# Antibody Fv variants against sulfiredoxin

Sulfiredoxin target: MGLRAGGALGRAGADRGAREGPGPGGGAQGGSIHSGCIAAVHNVPMSVLIRPLPSVLDPAKVQSLVDTIRENPDSVPPIDVLWIKGAQGGDYFYSFGGCHRYAAYQQLQRETIPAKLVQSTISDLRVYLGSSTPDLQ

Starting Fv: VH: QVQLVQSGAEVKKPGASVKVSCKAFGYTFTDYLIHWVRQAPGQGLEWVGWIYPYDGNTRYAQKFQGRVTMTRDTSISTAYMELSRLRSDDTAVYYCARPRPNTPNNELAYWGQGTMVTVSS VL: DIQMTQSPSSVSASVGDRVTIACQASQSILNFLNWYQQRPGKAPQLLIYKASILASGVPSRFSGSGSGTDFTLTINSLQPEDFATYYCQQGFNWPITFGGGTKLEIK

Backbone model:
């Protein structure tokens, strides 16, 4: 997991360990492509990712992924990213899983990471953050 | 309530090093990146890099790679930026800054008061 | 790196005026554009994030608009405390980068 472009852990810091929700997979808003549909894989800038929960990293796993990304990147699955619109239209890109993949891309100093964007809602975010879920604008 | 308090002004000769401190108050120090941004007299803002106090990971602007080192001491909630092999064009005010909560690490809402570093022969 | 170009570099205006400052990114940054105000001798202060969302405590006479590459900061009914330098900043990719600034001076 490791550091992320959105490495600020915000208000989730105090409760992070207690909110091991299910992996990413919260529902999209609906059936249309941009009103709730499943998004395709994108190269998401590391700088816009928000990873509010701490990671426990195995350095050997991180190094193995670094080596794999250099030699056979197609064998590394994209991370899941929740794409949430705030109440005033801000875009928020939350990442909860894939800590070793994230750490490997960070170690390689990559600008982007392959990600599956899942259009999501504040309710989906609550699966991970519970009472620490912020008001997003 | 969030406050970043920086060390005092420094005067250095070319070739020396300087270490600026930034002590954090009013929040959990390890939860947020600390950015360093500088401003030469009469000039604009220039990003130097960030440190993540949780694990000490850093990212530096390419211009400073090899001359800047960012560290932290979590026991006293303090971040440091050290710049080596100083030149006259490193004369600037150096700011530390922290991002907004619940957002990408790039919306810099809280700023220290700045530390003037003057490099002159 | 993403270059940020501000215009104008300075503007002279009177209290009560409407002022518009432009910012252009060298590539699309979606809405990851922030605006800062810096009064003389002070640290910058965040005014607007995500192109259009006012930071806490910022008066409603400030507004931001734009997406992609072209962004605008507007100050309606300029007040004496608004005479400062304004910077745009992209938060889309590392390294984050700032515009060259726009100095707003009293006429």
């Amino acid at each position: 997991m490791g550091l992320r472009a959105g490495g600020a852990l915000g208000r989730a810091g105090a409760d992070r360990g207690a909110r091991e929700g299910p992996g990413p997979g919260g529902g999209a808003q609906g059936g249309s492509i941009h009103s709730g549909c499943i998004a395709a894989v994108h190269n998401v800038p590391m700088s816009v990712l928000i990873r509010p929960l701490p990671s426990v990293l195995d350095p050997a796993k991180v190094q193995s992924l670094v080596d794999t990304i250099r030699e056979n990147p197609d064998s590394v699955p994209p991370i899941d990213v929740l794409w949430i619109k705030g109440a005033q239209g801000g875009d928020y890109f939350y990442s909860f899983g894939g800590c070793h993949r994230y750490a490997a891309y960070q170690q390689l100093q990559r600008e982007t990471i392959p990600a599956k964007l899942v259009q999501s809602t504040i309710s989906d975010l609550r699966v991970y953050l519970g009472s620490s879920t912020p008001d997003l604008q | 309530q969030v406050q970043l308090v920086q060390s005092g002004a420094e005067v250095k000769k070319p070739g020396a090093s300087v270490k600026v401190s930034c002590k954090a108050f009013g929040y959990t120090f390890t939860d947020y990146l600390i950015h360093w941004v500088r401003q030469a007299p009469g000039q604009g803002l220039e990003w130097v890099g960030w440190i993540y106090p949780y694990d000490g990971n850093t990212r530096y602007a390419q211009k400073f790679q090899g001359r800047v080192t960012m560290t932290r001491d979590t026991s006293i909630s303090t971040a440091y930026m050290e710049l080596s092999r100083l030149r006259s064009d490193d004369t600037a005010v150096y700011y530390c800054a922290r991002p907004r909560p619940n957002t990408p690490n790039n919306e810099l809402a809280y700023w220290g008061q700045g530390t003037m570093v003057t490099v002159s022969s | 790196d993403i270059q940020m170009t501000q215009s104008p570099s300075s503007v002279s205006a009177s209290v009560g005026d409407r002022v518009t400052i432009a910012c252009q990114a060298s590539q699309s940054i979606l809405n990851f554009l922030n605006w800062y105000q810096q009064r003389p001798g002070k640290a910058p202060q965040l005014l607007i994030y995500k192109a259009s969302i006012l930071a806490s405590g910022v008066p409603s006479r400030f507004s931001g608009s734009g997406s992609g590459t072209d962004f605008t900061l507007t100050i309606n009914s300029l007040q004496p405390e608004d005479f400062a330098t304004y910077y745009c900043q992209q938060g889309f990719n590392w390294p984050i980068t700032f515009g060259g600034g726009t100095k707003l001076e009293i006429k």

The site centred on target Pro45 to Ile50 and Gln88 to Phe93. Light CDR3 met Pro45 and Ser47, heavy CDR3 lay against Val48 and Ile50, and light CDR1 and CDR2 covered the second stretch. Heavy CDR2 reached Leu9 and Gln109.

All structures were predicted, and each outcome came from comparing the model's interface scores, with nothing measured. Antibody residues are marked heavy or light, and unmarked residues belong to the target. Numbering is sequential along each chain. The template is the best design at each point, beginning with the starting Fv.

## Design 1: heavy p.Thr103His

Heavy Thr103, in CDR3, only grazed Ile50 and Tyr92. Histidine in its place was favored by the calculation and entered the template.

The pose shifted, leaving the new ring in faint contact with Gly6, Gly7 and Ile50. Light Asn31 gained a hydrogen bond to the Gly89 backbone, light Phe32 replaced light Lys50 in packing against Asp91, and heavy Pro104 left Val48. The benefit probably came from this reseating, since the histidine itself touched little.

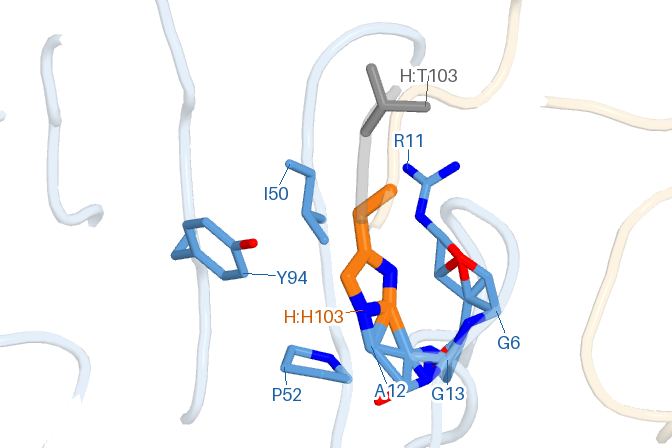
Heavy p.Thr103His, with the old side chain gray, the new one orange, and target residues including Gly6, Ile50, Pro52 and Tyr94 blue. Here and below, any dashes link polar atoms that lie close in one sampled model; the text counts only contacts that most of the models share.

## Design 2: light p.Leu30Ile

Light Leu30, in CDR1, had no stable contact with the target when it was changed to isoleucine. The design was far inferior by the score, and the template stood.

No reliable pose emerged, so contacts could not explain why so conservative a mutation cost so much in this background.

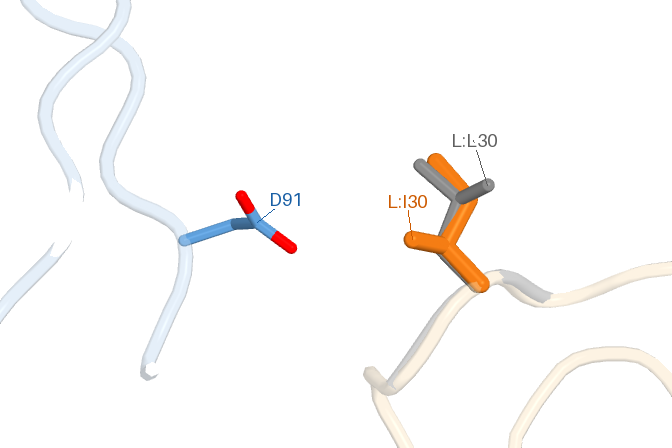
Light p.Leu30Ile near target Asp91, with the variant laid onto the template's pose.

## Design 3: heavy p.Asn105Lys

Heavy Asn105, in CDR3, hydrogen-bonded to the Ser47 backbone in the template. The lysine variant was superior by the score and was carried forward.

Lysine bonded to the backbones of Met46 and Leu49. In the shifted pose, heavy His103 gained a hydrogen bond to Tyr94 and packing against Pro134, light Leu30 reached Ala8, and heavy Arg59 lost a bond to Gln106. A long side chain ending in an ammonium group can donate to neighbouring carbonyls at once, which probably suited the backbone around this short helix.

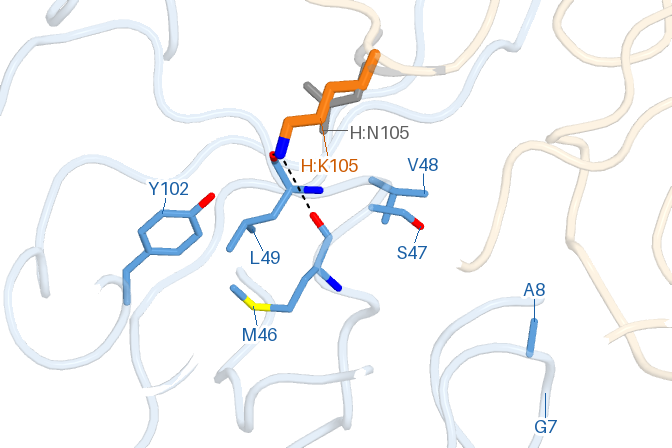
Heavy p.Asn105Lys beside target Met46, Ser47, Val48 and Leu49.

## Design 4: light p.Phe32Trp

Light Phe32, in CDR1, rested against Val48, Asp91 and Phe93, bridging both stretches of the site. The calculation strongly disfavored tryptophan, so phenylalanine stayed.

The indole still met Val48 and Phe93 but no longer Asp91, and the pose moved. Hydrogen bonds from heavy His103 to Tyr94 and from heavy Asn106 to the Ser47 backbone disappeared, as did light Leu30's contact with Phe93. The larger ring may have fitted only by displacing its surroundings.

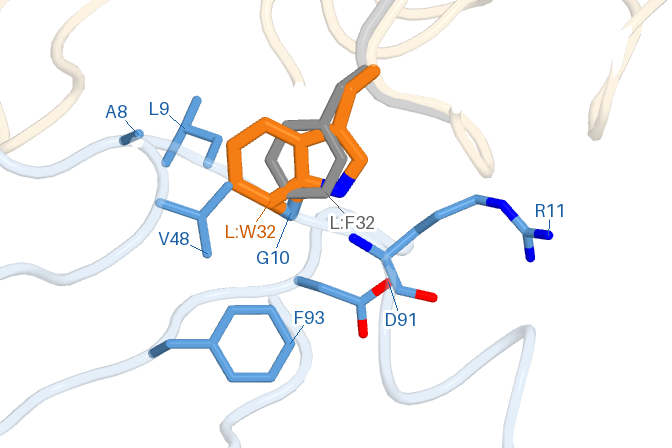
Light p.Phe32Trp near target Val48, Asp91 and Phe93, with the template laid onto the new pose.

## Design 5: light p.Phe32Asn, p.Ile53Thr and p.Asn93Gly

Light Phe32 touched Val48, Asp91 and Phe93, and light Ile53, in CDR2, lay against Gln88 and Gln137. Light Asn93, in CDR3, met Pro45 and made a backbone hydrogen bond to Ser47. Mutating all three gave a design that was inferior by the score and was not kept.

Light Asn32 merely brushed Val48. Light Thr53 hydrogen-bonded to Gln88 and still touched Gln137, while light Gly93 retained the backbone bond. Heavy Arg59 regained Gln106, but light Asn31 lost its bond to Asp91 and light Lys50 left Gly90. Lost aromatic packing was a plausible cause, though this design could not separate the mutations.

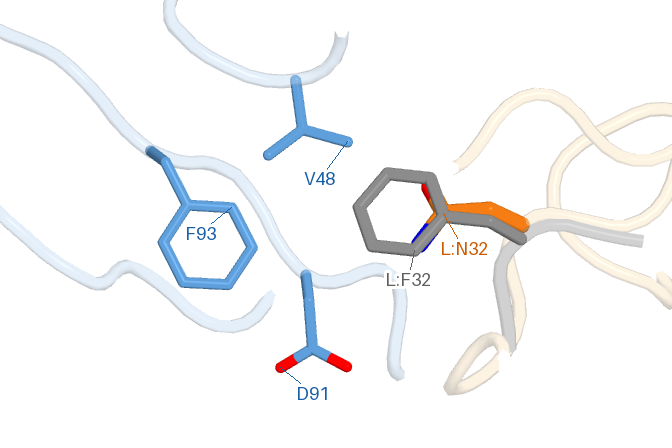
Light p.Phe32Asn with target Val48, Asp91 and Phe93.

## Design 6: heavy p.Arg59Glu

Heavy Arg59, in CDR2, lay along Gln109 and hydrogen-bonded to the backbones of Gln109 and Arg110. Reversing its charge was disfavored by the calculation, and the template kept arginine.

Glutamate found no lasting contact. The pose shifted, heavy Thr58 lost its backbone bond to Gln109, and heavy His103 lost its Pro52 packing and Tyr94 bond. The likely reason was that a carboxylate cannot donate hydrogen bonds to backbone carbonyls as arginine does.

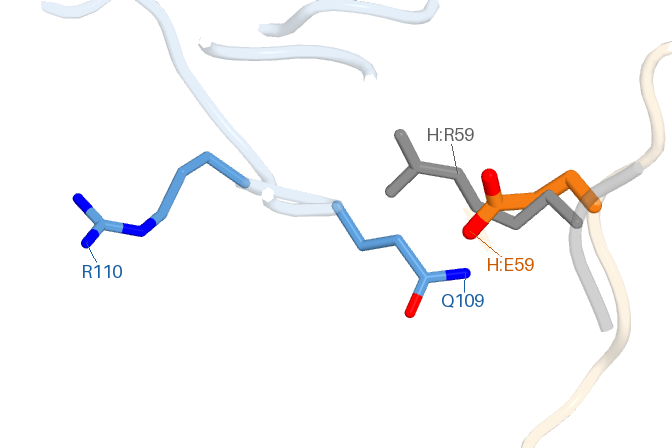
Heavy p.Arg59Glu beside target Gln109 and Arg110.

## Design 7: light p.Phe32Ile

Isoleucine replaced the light Phe32 ring that sat against Val48, Asp91 and Phe93. By the score this design was far inferior, and it was dropped.

Isoleucine only skimmed Val48 and Phe93, and heavy His103 lost its hold on Tyr94 and Pro134. Hydrophobicity alone appeared insufficient, as a shorter, branched side chain lacks the ring's reach and flat face.

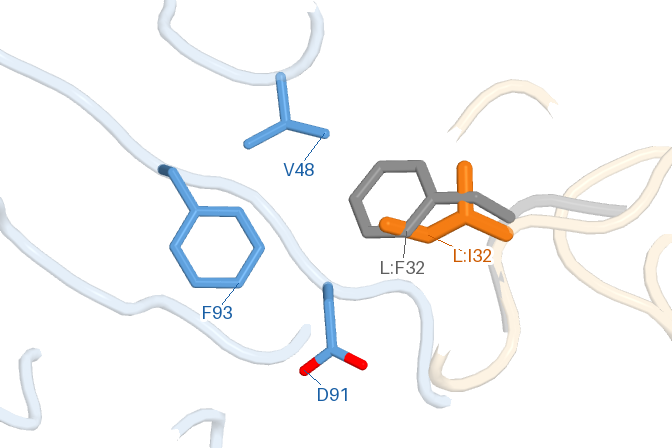
Light p.Phe32Ile with target Val48, Asp91 and Phe93.

## Design 8: light p.Phe32Asn

Light Phe32, the partner of Val48, Asp91 and Phe93, became asparagine, this time with no other mutation. The calculation heavily disfavored it, leaving the template unchanged.

The model gave no trustworthy pose. A small polar amide presumably could not replace the ring's packing. The milder loss in design 5 suggested that its other mutations had partly compensated.

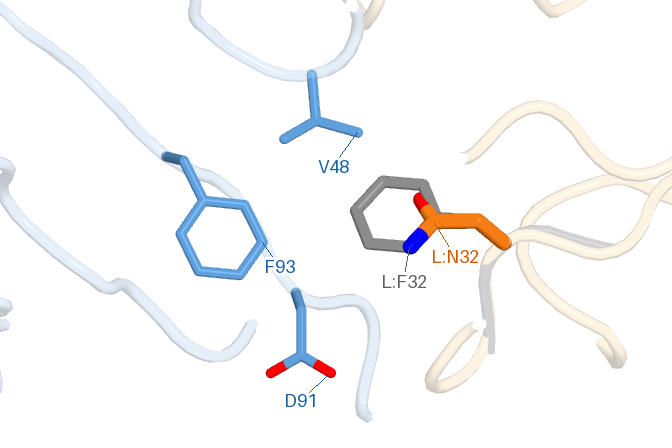
Light p.Phe32Asn near target Val48, Asp91 and Phe93.

## Design 9: heavy p.Leu33Tyr, light p.Leu30Ile and light p.Trp94Tyr

Heavy Leu33, in CDR1, made no consistent contact. Light Leu30 by now touched Ala8, Leu9 and Phe93, and light Trp94, in CDR3, covered Met46 and Ser47. The combined mutations were superior by the score, and all three entered the template.

Heavy Tyr33 grazed Tyr102, light Ile30 kept only Ala8, and light Tyr94 preserved the packing against Met46 and Ser47. Heavy Tyr54 reached Pro54, and both heavy Arg59 and the heavy Thr58 backbone bonded to Gln106, although light Phe92 lost its backbone bond to Ser47. Closer engagement of heavy CDR2 may have explained the gain, but no single mutation could be credited. Light p.Leu30Ile had fared badly alone on an earlier template, so its effect either depended on context or was outweighed here.

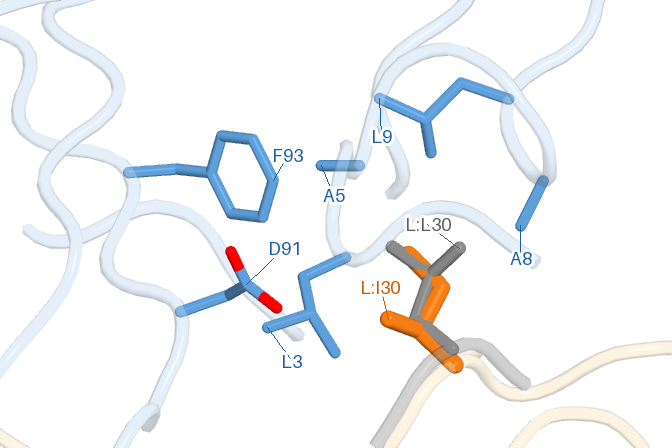
Light p.Leu30Ile among target residues including Ala8, Leu9 and Phe93.

## Design 10: heavy p.Asn106Thr

Heavy Asn106, in CDR3, hydrogen-bonded to both the backbone and the side chain of Ser47. Threonine was disfavored by the calculation and was not adopted.

It scarcely reached Ser47. Heavy Thr58 and heavy Arg59 lost their bonds to Gln106, and heavy His103 left Ile50. New bonds from heavy Tyr54 to Ser55 and from heavy Asn102 to Tyr94 and Ser132 did not make up the difference. The longer amide, with its separate donor and acceptor, probably matched Ser47 better than a hydroxyl.

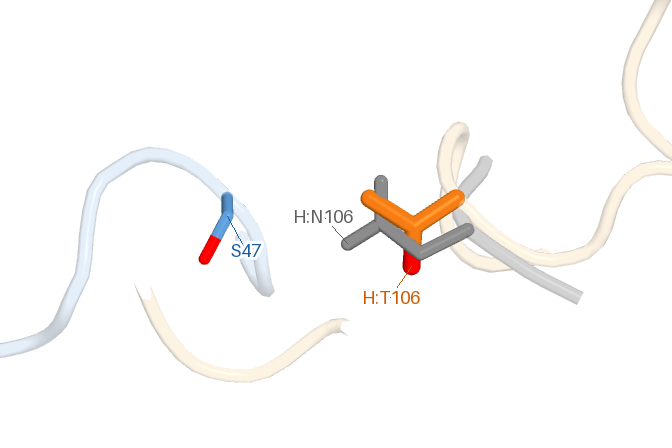
Heavy p.Asn106Thr beside target Ser47.

## Design 11: heavy p.Tyr33Trp, heavy p.Tyr54Phe and light p.Phe92Met

Heavy Tyr33 lightly touched Tyr102, heavy Tyr54 leaned on Pro54, and light Phe92, in CDR3, contacted Ala8, Leu9 and Pro45. The triple mutant proved far inferior by the score and was set aside.

Neither new heavy residue held a steady contact. Light Met92 kept Pro45 and made a backbone bond to Ser47, but lost Ala8 and Leu9. Bonds from heavy Arg59 to Gln106 and from light Asn93 to Glu111 also went. Thinner packing on both chains was the likely cost, with each mutation's share unresolved.

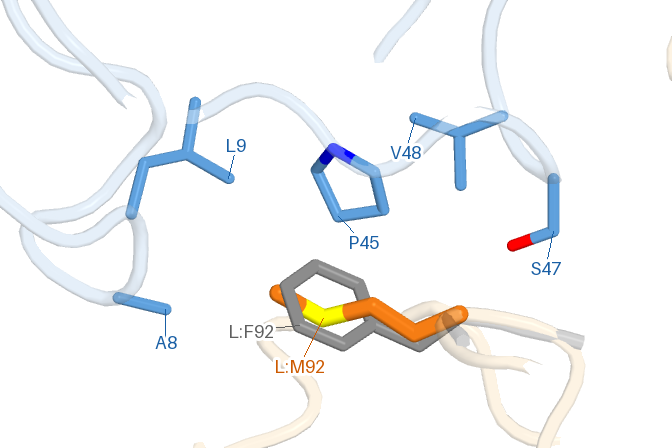
Light p.Phe92Met with target Ala8, Leu9, Pro45, Ser47 and Val48.

## Design 12: light p.Tyr94Gln

Light Tyr94, which lay over Met46 and Ser47, was changed to glutamine. The mutation was strongly disfavored by the calculation, and tyrosine remained.

Glutamine touched Ser47 but not Met46, and heavy CDR2 lost its contacts with Pro54 and Gln106. Both tryptophan and tyrosine had covered Met46, suggesting that an aromatic face was needed here.

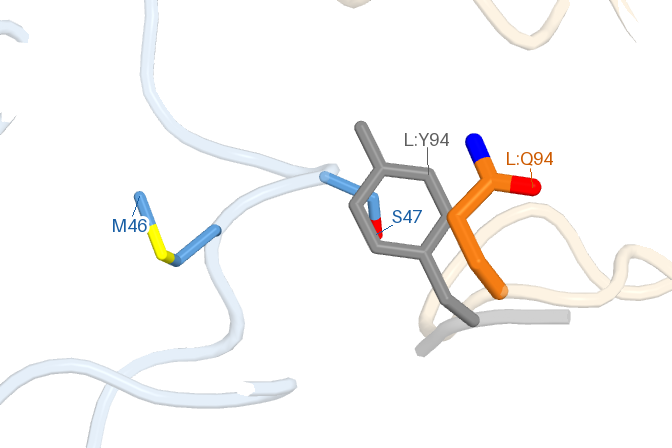
Light p.Tyr94Gln beside target Met46 and Ser47.

## Design 13: light p.Asn93Tyr

Light Asn93 sat against Pro45 and hydrogen-bonded to Glu111. With tyrosine there, the design was markedly inferior by the score, and the template held.

Tyrosine contacted Asn43, Pro45 and Thr112 and bonded to the Asn43 backbone, giving up Glu111. As the pose shifted, heavy His103 traded Ile50 and Pro52 for Tyr92, and heavy Arg59 lost Gln106. The bulky ring apparently won local contacts at the expense of the wider fit.

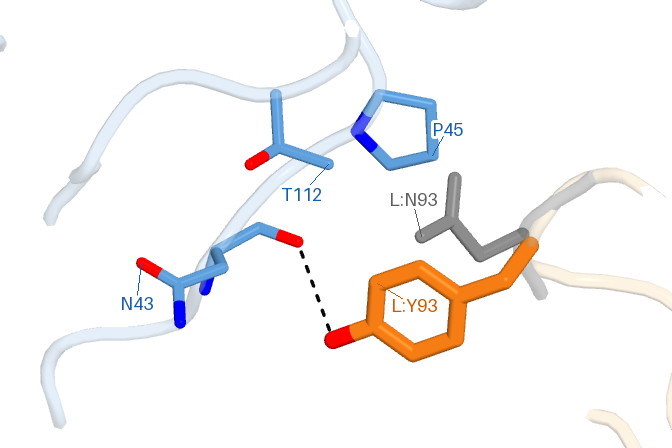
Light p.Asn93Tyr near target Asn43, Pro45 and Thr112, with the template laid onto the new pose.

## Design 14: heavy p.Lys105Phe, light p.Lys50Arg and light p.Ile53Gln

Heavy Lys105 bonded to the Met46 and Leu49 backbones and touched Ser47. In light CDR2, light Lys50 lay against Gly90 and Tyr92 and bonded to the Asp91 backbone, while light Ile53 met Gln88 and Gln137. The calculation disfavored the three mutations by a wide margin, and none was kept.

No dependable pose was obtained. Phenylalanine cannot supply lysine's side-chain hydrogen bonds, which may have mattered, but the light mutations could also have contributed.

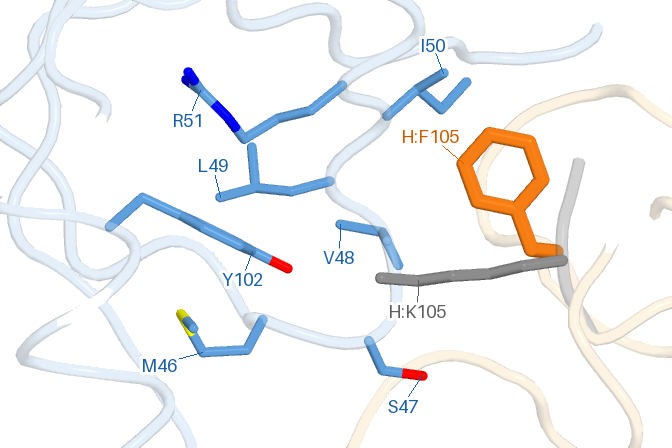
Heavy p.Lys105Phe near target Met46 to Arg51 and Tyr102, with the variant laid onto the template's pose.

## The resulting Fv

Design 9 was the best overall, far superior to the start by the score, and its interface was confidently predicted. It carried heavy p.Leu33Tyr, p.Thr103His and p.Asn105Lys with light p.Leu30Ile and p.Trp94Tyr.

Final Fv: VH: QVQLVQSGAEVKKPGASVKVSCKAFGYTFTDYYIHWVRQAPGQGLEWVGWIYPYDGNTRYAQKFQGRVTMTRDTSISTAYMELSRLRSDDTAVYYCARPRPNHPKNELAYWGQGTMVTVSS VL: DIQMTQSPSSVSASVGDRVTIACQASQSIINFLNWYQQRPGKAPQLLIYKASILASGVPSRFSGSGSGTDFTLTINSLQPEDFATYYCQQGFNYPITFGGGTKLEIK

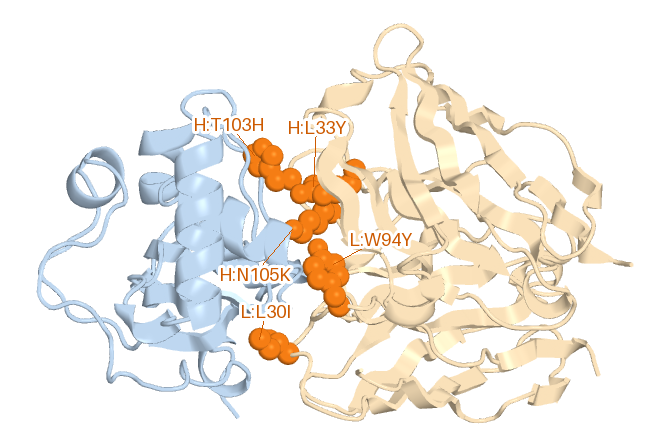
The whole final complex, with sulfiredoxin pale blue, the Fv pale orange and side chains that differ from the start as orange spheres.

## What the predictions favored

Around Met46 to Leu49, the predictions favored polar side chains with enough reach: heavy Lys105 for the backbone and heavy Asn106 for Ser47. Rings flanked them, with light Tyr94 over Met46 and heavy His103 among Ile50, Pro52, Tyr94 and Pro134. Light position 32 called for phenylalanine against Val48, Asp91 and Phe93, where larger, aliphatic and polar substitutes all fell far short. The backbone of Gln109 and Arg110 suited a long donor, heavy Arg59, and the space by Pro45 and Glu111 suited the compact light Asn93.

Heavy Tyr54, light Lys50, light Ile53 and light Phe92 also lined the modelled interface, but were changed only in combinations, so their individual importance remained uncertain. For predicted binding, the changes to avoid were an acid at heavy 59, a shorter side chain at heavy 106, replacement of light Phe32, loss of the ring at light 94, and added bulk at light 93, even when it brought new local contacts.